A phenylalanine sits in a loop of our target, a cAMP-binding protein from Cyanophyceae, offering its ring to both a helix and a strand of a 63-residue minibinder. The structures and binding effects here are model predictions, and experiments might show otherwise.

The target: MVASLPHFGAGGNFVEYPSRSFLPTVPNRLWLIESGYVRSYIYTEEGSLIVMGIWGPGEVVGAALYSIHPVYLETITPVQARSTAWVTYANKQHLYAAYLKQAEALLVIRSQKRVELMVTKLLQWLGQRFGQSLEQGQVLELRLTHQDIAEILGVTRVTITRTFGLLEQQGFMQRLSTQRIILREADVWHYQI

The starting binder: MRIRRDDLEAAIQLARRNDGRISVYMPAYPDDSSDPDSDDYIMVRVKVSIDDDGRIDIDIEPL

Predicted starting complex, target first:
């Protein structure tokens, strides 16, 4: 018997997962994220952690998108999500396209020679996907720890903490709380927006 | 109830990256389940501690 997913059109079938939860990554399971953020990652043979994507509200992710296994799906904030079946999912091409876009973006971000530029481009990319526009600039509700960002960028947590201090000192961003950062229309990258 | 080895190993790796301590929720499956695609799981809290000697202590709390 197929467990418990409600009939089409039924509400209330999203489940809340605490931060730092492993979502099941079995081949036939996709996760639709309603709120919060999930990271996908692998470990190399040498034991290094490589973040393969950051997934947020309205996005779908699952192990079937990846050729390297095991791949882990870990909530990095509290998450509301529900599962659905990969085998019957109608628009798999959209899912692969979304995965490809993230892989390309992360490659470009990680290729920057300076950590300030890595951080800036990561925040711009996240802001474009998940940010809100306000009168003071783009607001990104940043629920990632400095360790999470360090892992996304392949640098140390101490380096990230120092870099955020520098960027705030330069006026590029303004910290409203530990969970919210305002991206100014920064001199560094405003040409694209 | 049982936990996948890969998930437990991942939690240990996360602890190493977080000063030897991590708390992670992960799925636990019924002992009679062999289907990795099963929807019949619960989430359990797994706390991993690694001391200065490298000894690993794991505590599992059901919901």
């Amino acid at each position: 018997m197929v467990a418990s997913l409600p009939h089409f059109g039924a509400g209330g079938n999203f489940v809340e997962y605490p931060s730092r939860s492993f979502l099941p990554t079995v081949p036939n399971r996709l996760w639709l994220i309603e709120s919060g953020y999930v990271r996908s990652y692998i470990y190399t043979e040498e034991g290094s952690l490589i973040v393969m994507g950051i997934w947020g509200p309205g996005e779908v992710v699952g192990a079937a998108l990846y050729s390297i296994h095991p791949v882990y799906l870990e909530t990095i904030t509290p998450v509301q999500a529900r599962s659905t079946a990969w085998v019957t999912y109608a628009n798999k091409q959209h899912l692969y396209a979304a995965y490809l876009k993230q892989a390309e973006a992360l490659l470009v971000i990680r290729s920057q020679k300076r950590v300030e530029l890595m951080v800036t481009k990561l925040l711009q990319w996240l802001g474009q996907r998940f940010g809100q526009s306000l009168e003071q600039g783009q607001v990104l509700e940043l629920r990632l720890t400095h360790q999470d960002i360090a892992e996304i960028l392949g640098v140390t947590r101490v380096t990230i903490t120092r870099t955020f201090g520098l960027l705030e000192q330069q006026g590029f961003m303004q910290r409203l709380s530990t969970q919210r950062i305002i991206l100014r229309e920064a001199d560094v990258w405003h040409y694209q927006i | 109830m049982r936990i996948r080895r890969d998930d437990l190993e991942a939690a240990i790796q996360l602890a190493r990256r977080n000063d030897g301590r991590i708390s992670v929720y992960m799925p636990a499956y019924p002992d009679d389940s062999s289907d990795p695609d099963s929807d019949d799981y619960i989430m359990v809290r797994v706390k991993v501690s690694i001391d200065d000697d490298g000894r690993i202590d794991i505590d599992i709390e059901p919901l």

That phenylalanine is target F22. The binder's first strand pairs with the backbone there, its first helix reaches target Y43 and E151, and an acidic loop faces target R29. Each trial alters the best binder so far, the parent sequence.

## Trial 1: V24M and P36R

What do V24M and P36R do to affinity? They reduce it sharply, by prediction. Strand residue V24 grazes target R20 and F22, and loop residue P36 grazes target V26. The longer replacements may fit poorly, but the variant cannot be placed reliably, so the cause stays open.

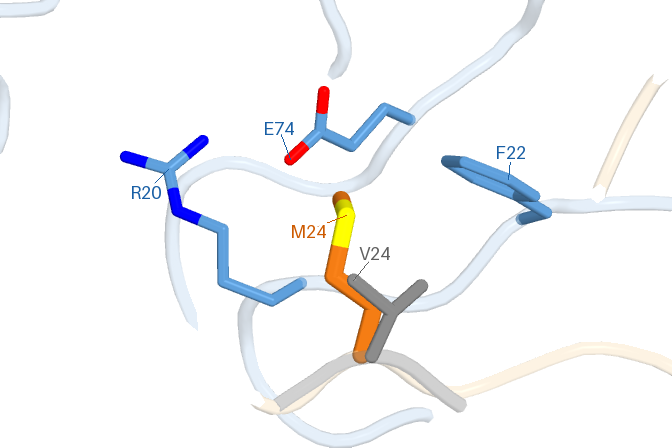
V24M overlaid on the parent's pose near target R20, F22 and E74, with the old side chain gray, the new one orange and target residues blue. Only one of the repeated predictions is pictured each time, with dashes for its possible hydrogen bonds; the text goes by what most predictions agree on, which may be fewer bonds.

## Trial 2: P27L and D37S

Do P27L and D37S help or hurt? They hurt predicted binding badly. In the parent sequence, P27 rests against target F22 and P24, while D37 meets target V26 and R29. Losing proline's rigidity or aspartate's charge could matter, but no trustworthy complex emerges to tell us which.

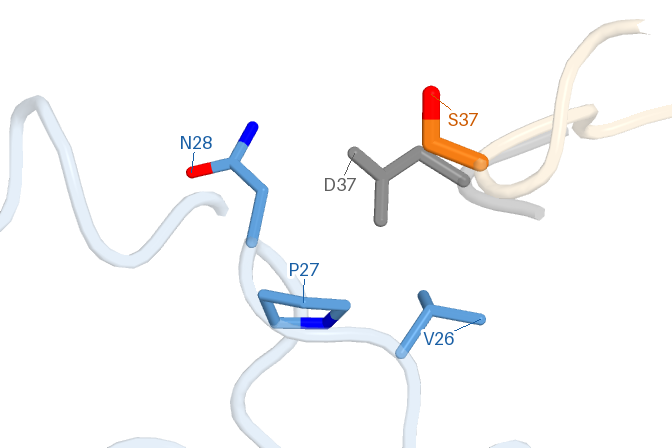
D37S overlaid on the parent's pose, near target V26, P27 and N28.

## Trial 3: D39T and M43E

Are D39T and M43E likely to harm binding? Yes, severe harm is predicted. They remove the charge that pairs with target R29 and put a carboxylate where the second strand leans on target Y17. Either could be costly, and the binder's placement becomes uncertain.

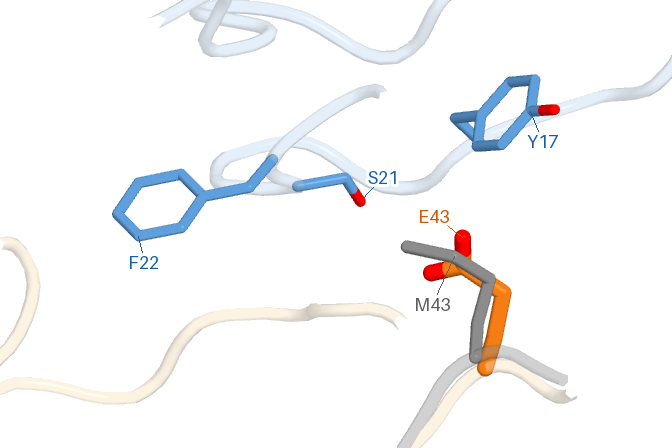
M43E overlaid on the parent's pose, near target Y17, S21 and F22.

## Trial 4: Q13L and Y25H

Do Q13L and Y25H impair binding? No, modelled binding improves, and both enter the parent sequence. On the helix, leucine gives target Y43 a more hydrophobic neighbor. On the strand, histidine preserves tyrosine's packing against target P18 and S21 and the backbone pairing with target R20 and F22, adding a hydrogen bond to that arginine's backbone. Either substitution could supply the gain.

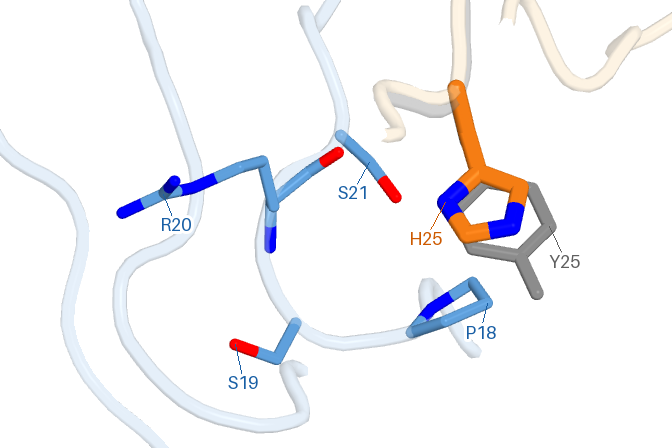
Y25H beside target P18, S19, R20 and S21.

## Trial 5: I22Y and V24I

What happens to affinity with I22Y and V24I? It is predicted to rise, and both are carried forward. Strand position 22 trades packing against target R20 for a hydrogen bond to target E74, which isoleucine's side chain cannot offer. The larger I24 keeps target R20 and F22 and also reaches target S21 and E74. Together these gains apparently outweigh binder L14 and P27 losing touch with target F22.

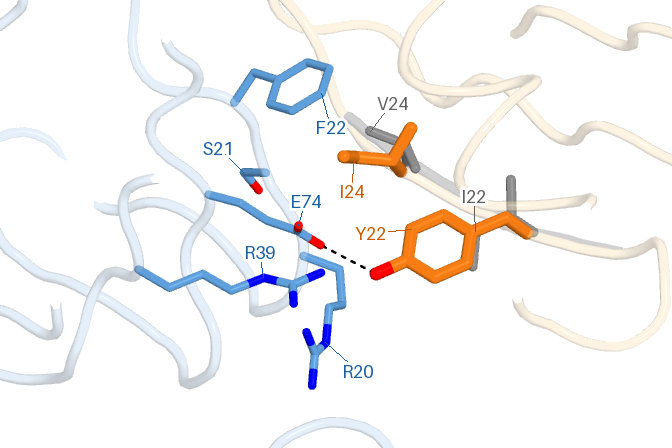
I22Y and V24I among target R20, S21, F22, R39 and E74.

## Trial 6: P36D and D39S

Do P36D and D39S help or hurt? Neither, in the model, so the parent sequence stands. Position 36 still only brushes target V26, while S39 gives up aspartate's salt bridge to target R29 and its contact with target F8. Perhaps that bridge is dispensable, or perhaps the new aspartate compensates by preserving the loop's charge.

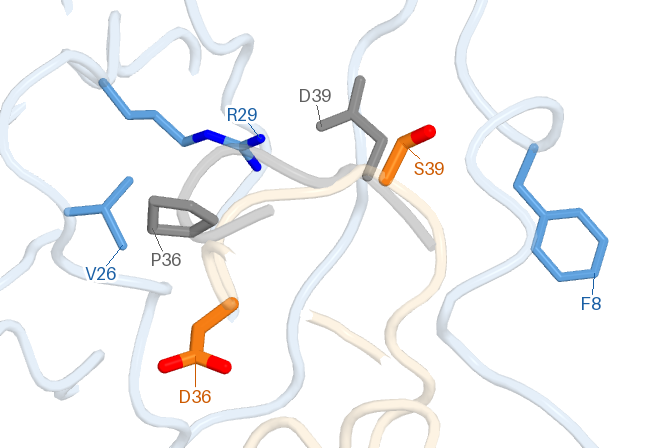
P36D and D39S near target F8, V26 and R29.

## Trial 7: Y22A and D39E

Should we expect Y22A and D39E to harm binding? Yes, the computed loss is large. Alanine cannot hydrogen-bond to target E74, E39 touches target F8 without bridging to target R29, and binder I24 loses target S21. Since losing the bridge is tolerated in trial 6, suspicion falls mainly on Y22A.

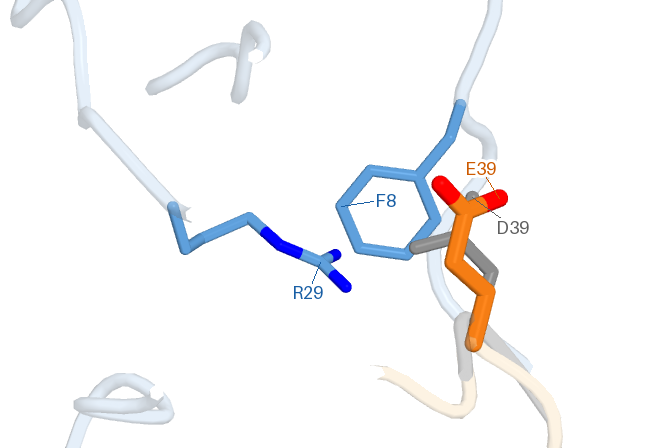
D39E beside target F8 and R29.

## Trial 8: D37Q and D39E

Do D37Q and D39E impair binding? No, predicted binding is about the same, and the parent sequence stays. Q37 trades a backbone hydrogen bond with target R29 for one to the backbone of target N28, and lies against target V26. This time E39 keeps the salt bridge to target R29. Glutamate can evidently fit here, strengthening the case against Y22A without proving it.

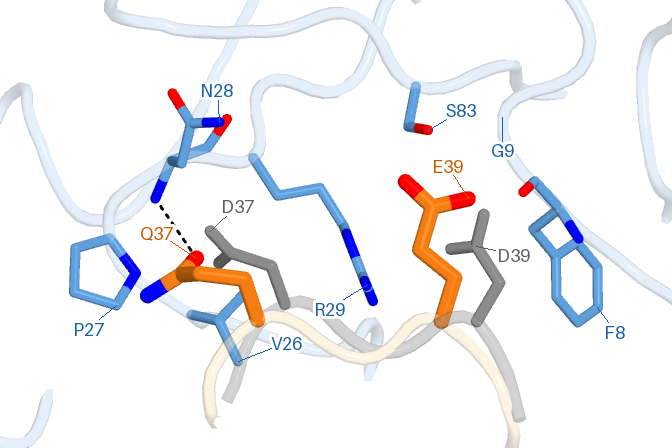
D37Q and D39E near target F8, V26, N28 and R29.

## Trial 9: I24N and D39L

What do I24N and D39L do to affinity? They greatly reduce it, according to the model. Asparagine puts a polar group where isoleucine nestles against the target's F22 loop, and leucine cannot pair with target R29. Both are plausible costs, though there is no dependable structure to check them against.

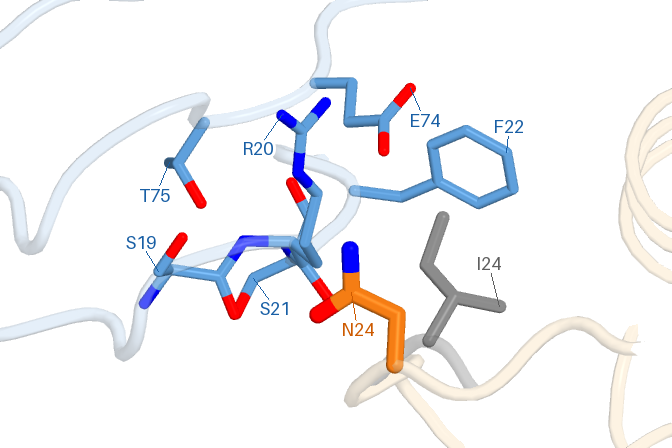
I24N overlaid on the parent's pose, near target R20, S21, F22 and E74.

## Trial 10: P27L and P36V

Do P27L and P36V help or hurt? They hurt predicted binding. Their own contacts, with target P24 and V26, hardly change. Elsewhere, binder D6, S38 and D39 lose interactions while H25 and D37 gain some. The prolines may help shape the binder, but the contacts give no clear explanation.

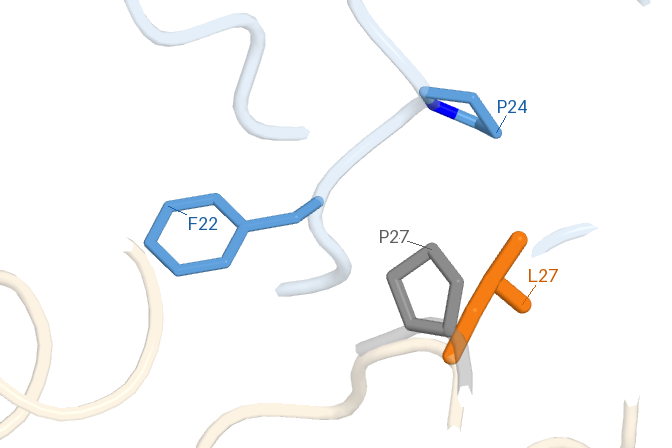
Binder substitution P27L beside target F22 and P24.

## Trial 11: H25L and D39N

Are H25L and D39N likely to be harmful? Yes, weaker binding is expected. Leucine retains the strand's packing and backbone pairing but loses histidine's extra hydrogen bond to target R20. Asparagine replaces the salt bridge to target R29 with a hydrogen bond. Both polar changes may contribute.

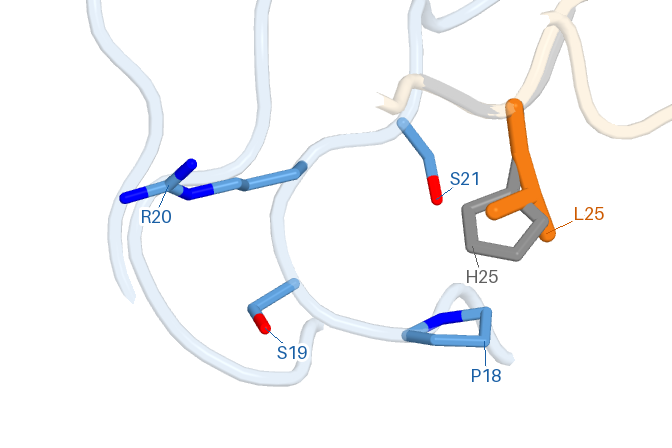
H25L beside target P18, S19, R20 and S21.

## Trial 12: L13I and M26F

Do L13I and M26F impair binding? Yes, heavily, in the prediction. I13 still meets target Y43, and F26 still meets target F22. Binder A10 gains packing against target Y43, while I24 loses target S21. These modest changes hardly explain the drop, though a beta-branched residue in the helix or a rigid ring replacing flexible methionine might strain the fit.

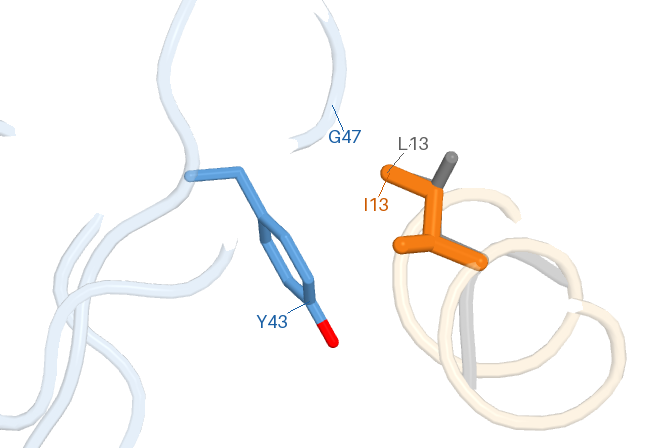
L13I near target Y43 and G47.

## Trial 13: D7N and S23T

How does affinity respond to D7N and S23T? Computed affinity rises, and both join the parent sequence. Helix position 7 still lies against target F22, and position 23 still skims target R20. Farther away, binder D37 gains a salt bridge to target R29 as D39 leaves target F8. A neutral amide may suit the aromatic neighbor, and threonine generally favors strands, but the contacts establish neither explanation.

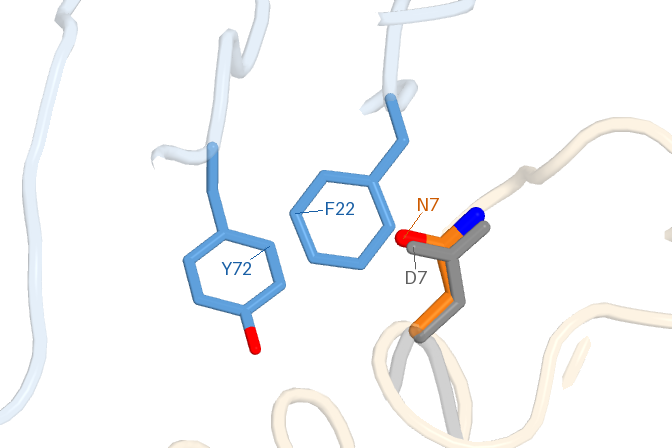
D7N beside target F22 and Y72.

## Trial 14: L13A and R17H

Do L13A and R17H help or hurt? They hurt modelled binding. Alanine still touches target Y43, with less surface to offer. Further along the helix, histidine keeps target L49 and finds target G47, S48 and Q147, but forfeits arginine's salt bridge to target E151. The new contacts seem insufficient to repay these losses.

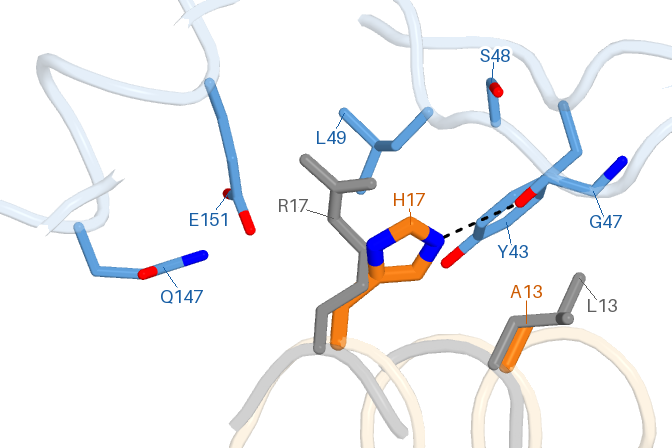
L13A and R17H among target Y43, G47, S48, L49, Q147 and E151.

## Trial 15: R17L and S38Q

Are R17L and S38Q likely to harm binding? Yes, a large loss is predicted. Leucine abandons target L49 and E151, and Q38 finds no lasting partner. The binder shifts, with D37 losing target V26 and R29. Because S38 only grazes the target in the parent sequence, losing R17 is the likelier cause.

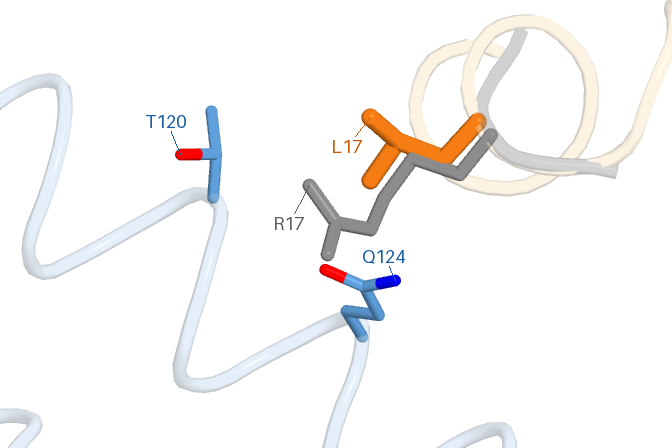
R17L near target T120 and Q124, with the parent overlaid on the new pose.

## What does this target want?

The best design overall is: MRIRRDNLEAAILLARRNDGRYTIHMPAYPDDSSDPDSDDYIMVRVKVSIDDDGRIDIDIEPL

It carries D7N, Q13L, I22Y, S23T, V24I and Y25H, and is predicted to bind far better than the start, with a confidently modelled interface.

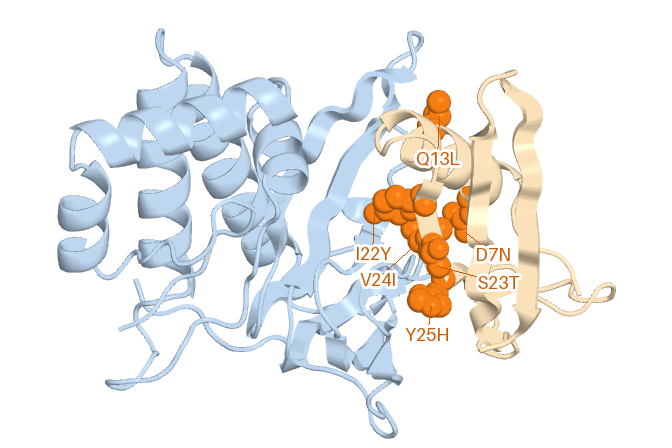
The final complex, with the target pale blue, the binder pale orange and side chains that differ from the start as orange spheres.

Substitutions come in pairs throughout, so individual preferences remain inferences. The predictions favor a strand paired with the target's F22 loop, with Y22 hydrogen-bonding to target E74, hydrophobic I24 and M26 against target F22, and polar H25 reaching the backbone of target R20. On the helix, they favor neutral N7 beside target F22, leucine at 13 against target Y43, and a long, positive R17 for target E151.

The favored binder loop offers acidic D37 and D39 to target R29, though it tolerates some polar replacements, while binder Y41 and M43 engage target Y17. The predictions discourage pairs that remove binder P27, Y22 or R17, put methionine or asparagine at 24, combine isoleucine at 13 with phenylalanine at 26, or bring a negative charge to 43.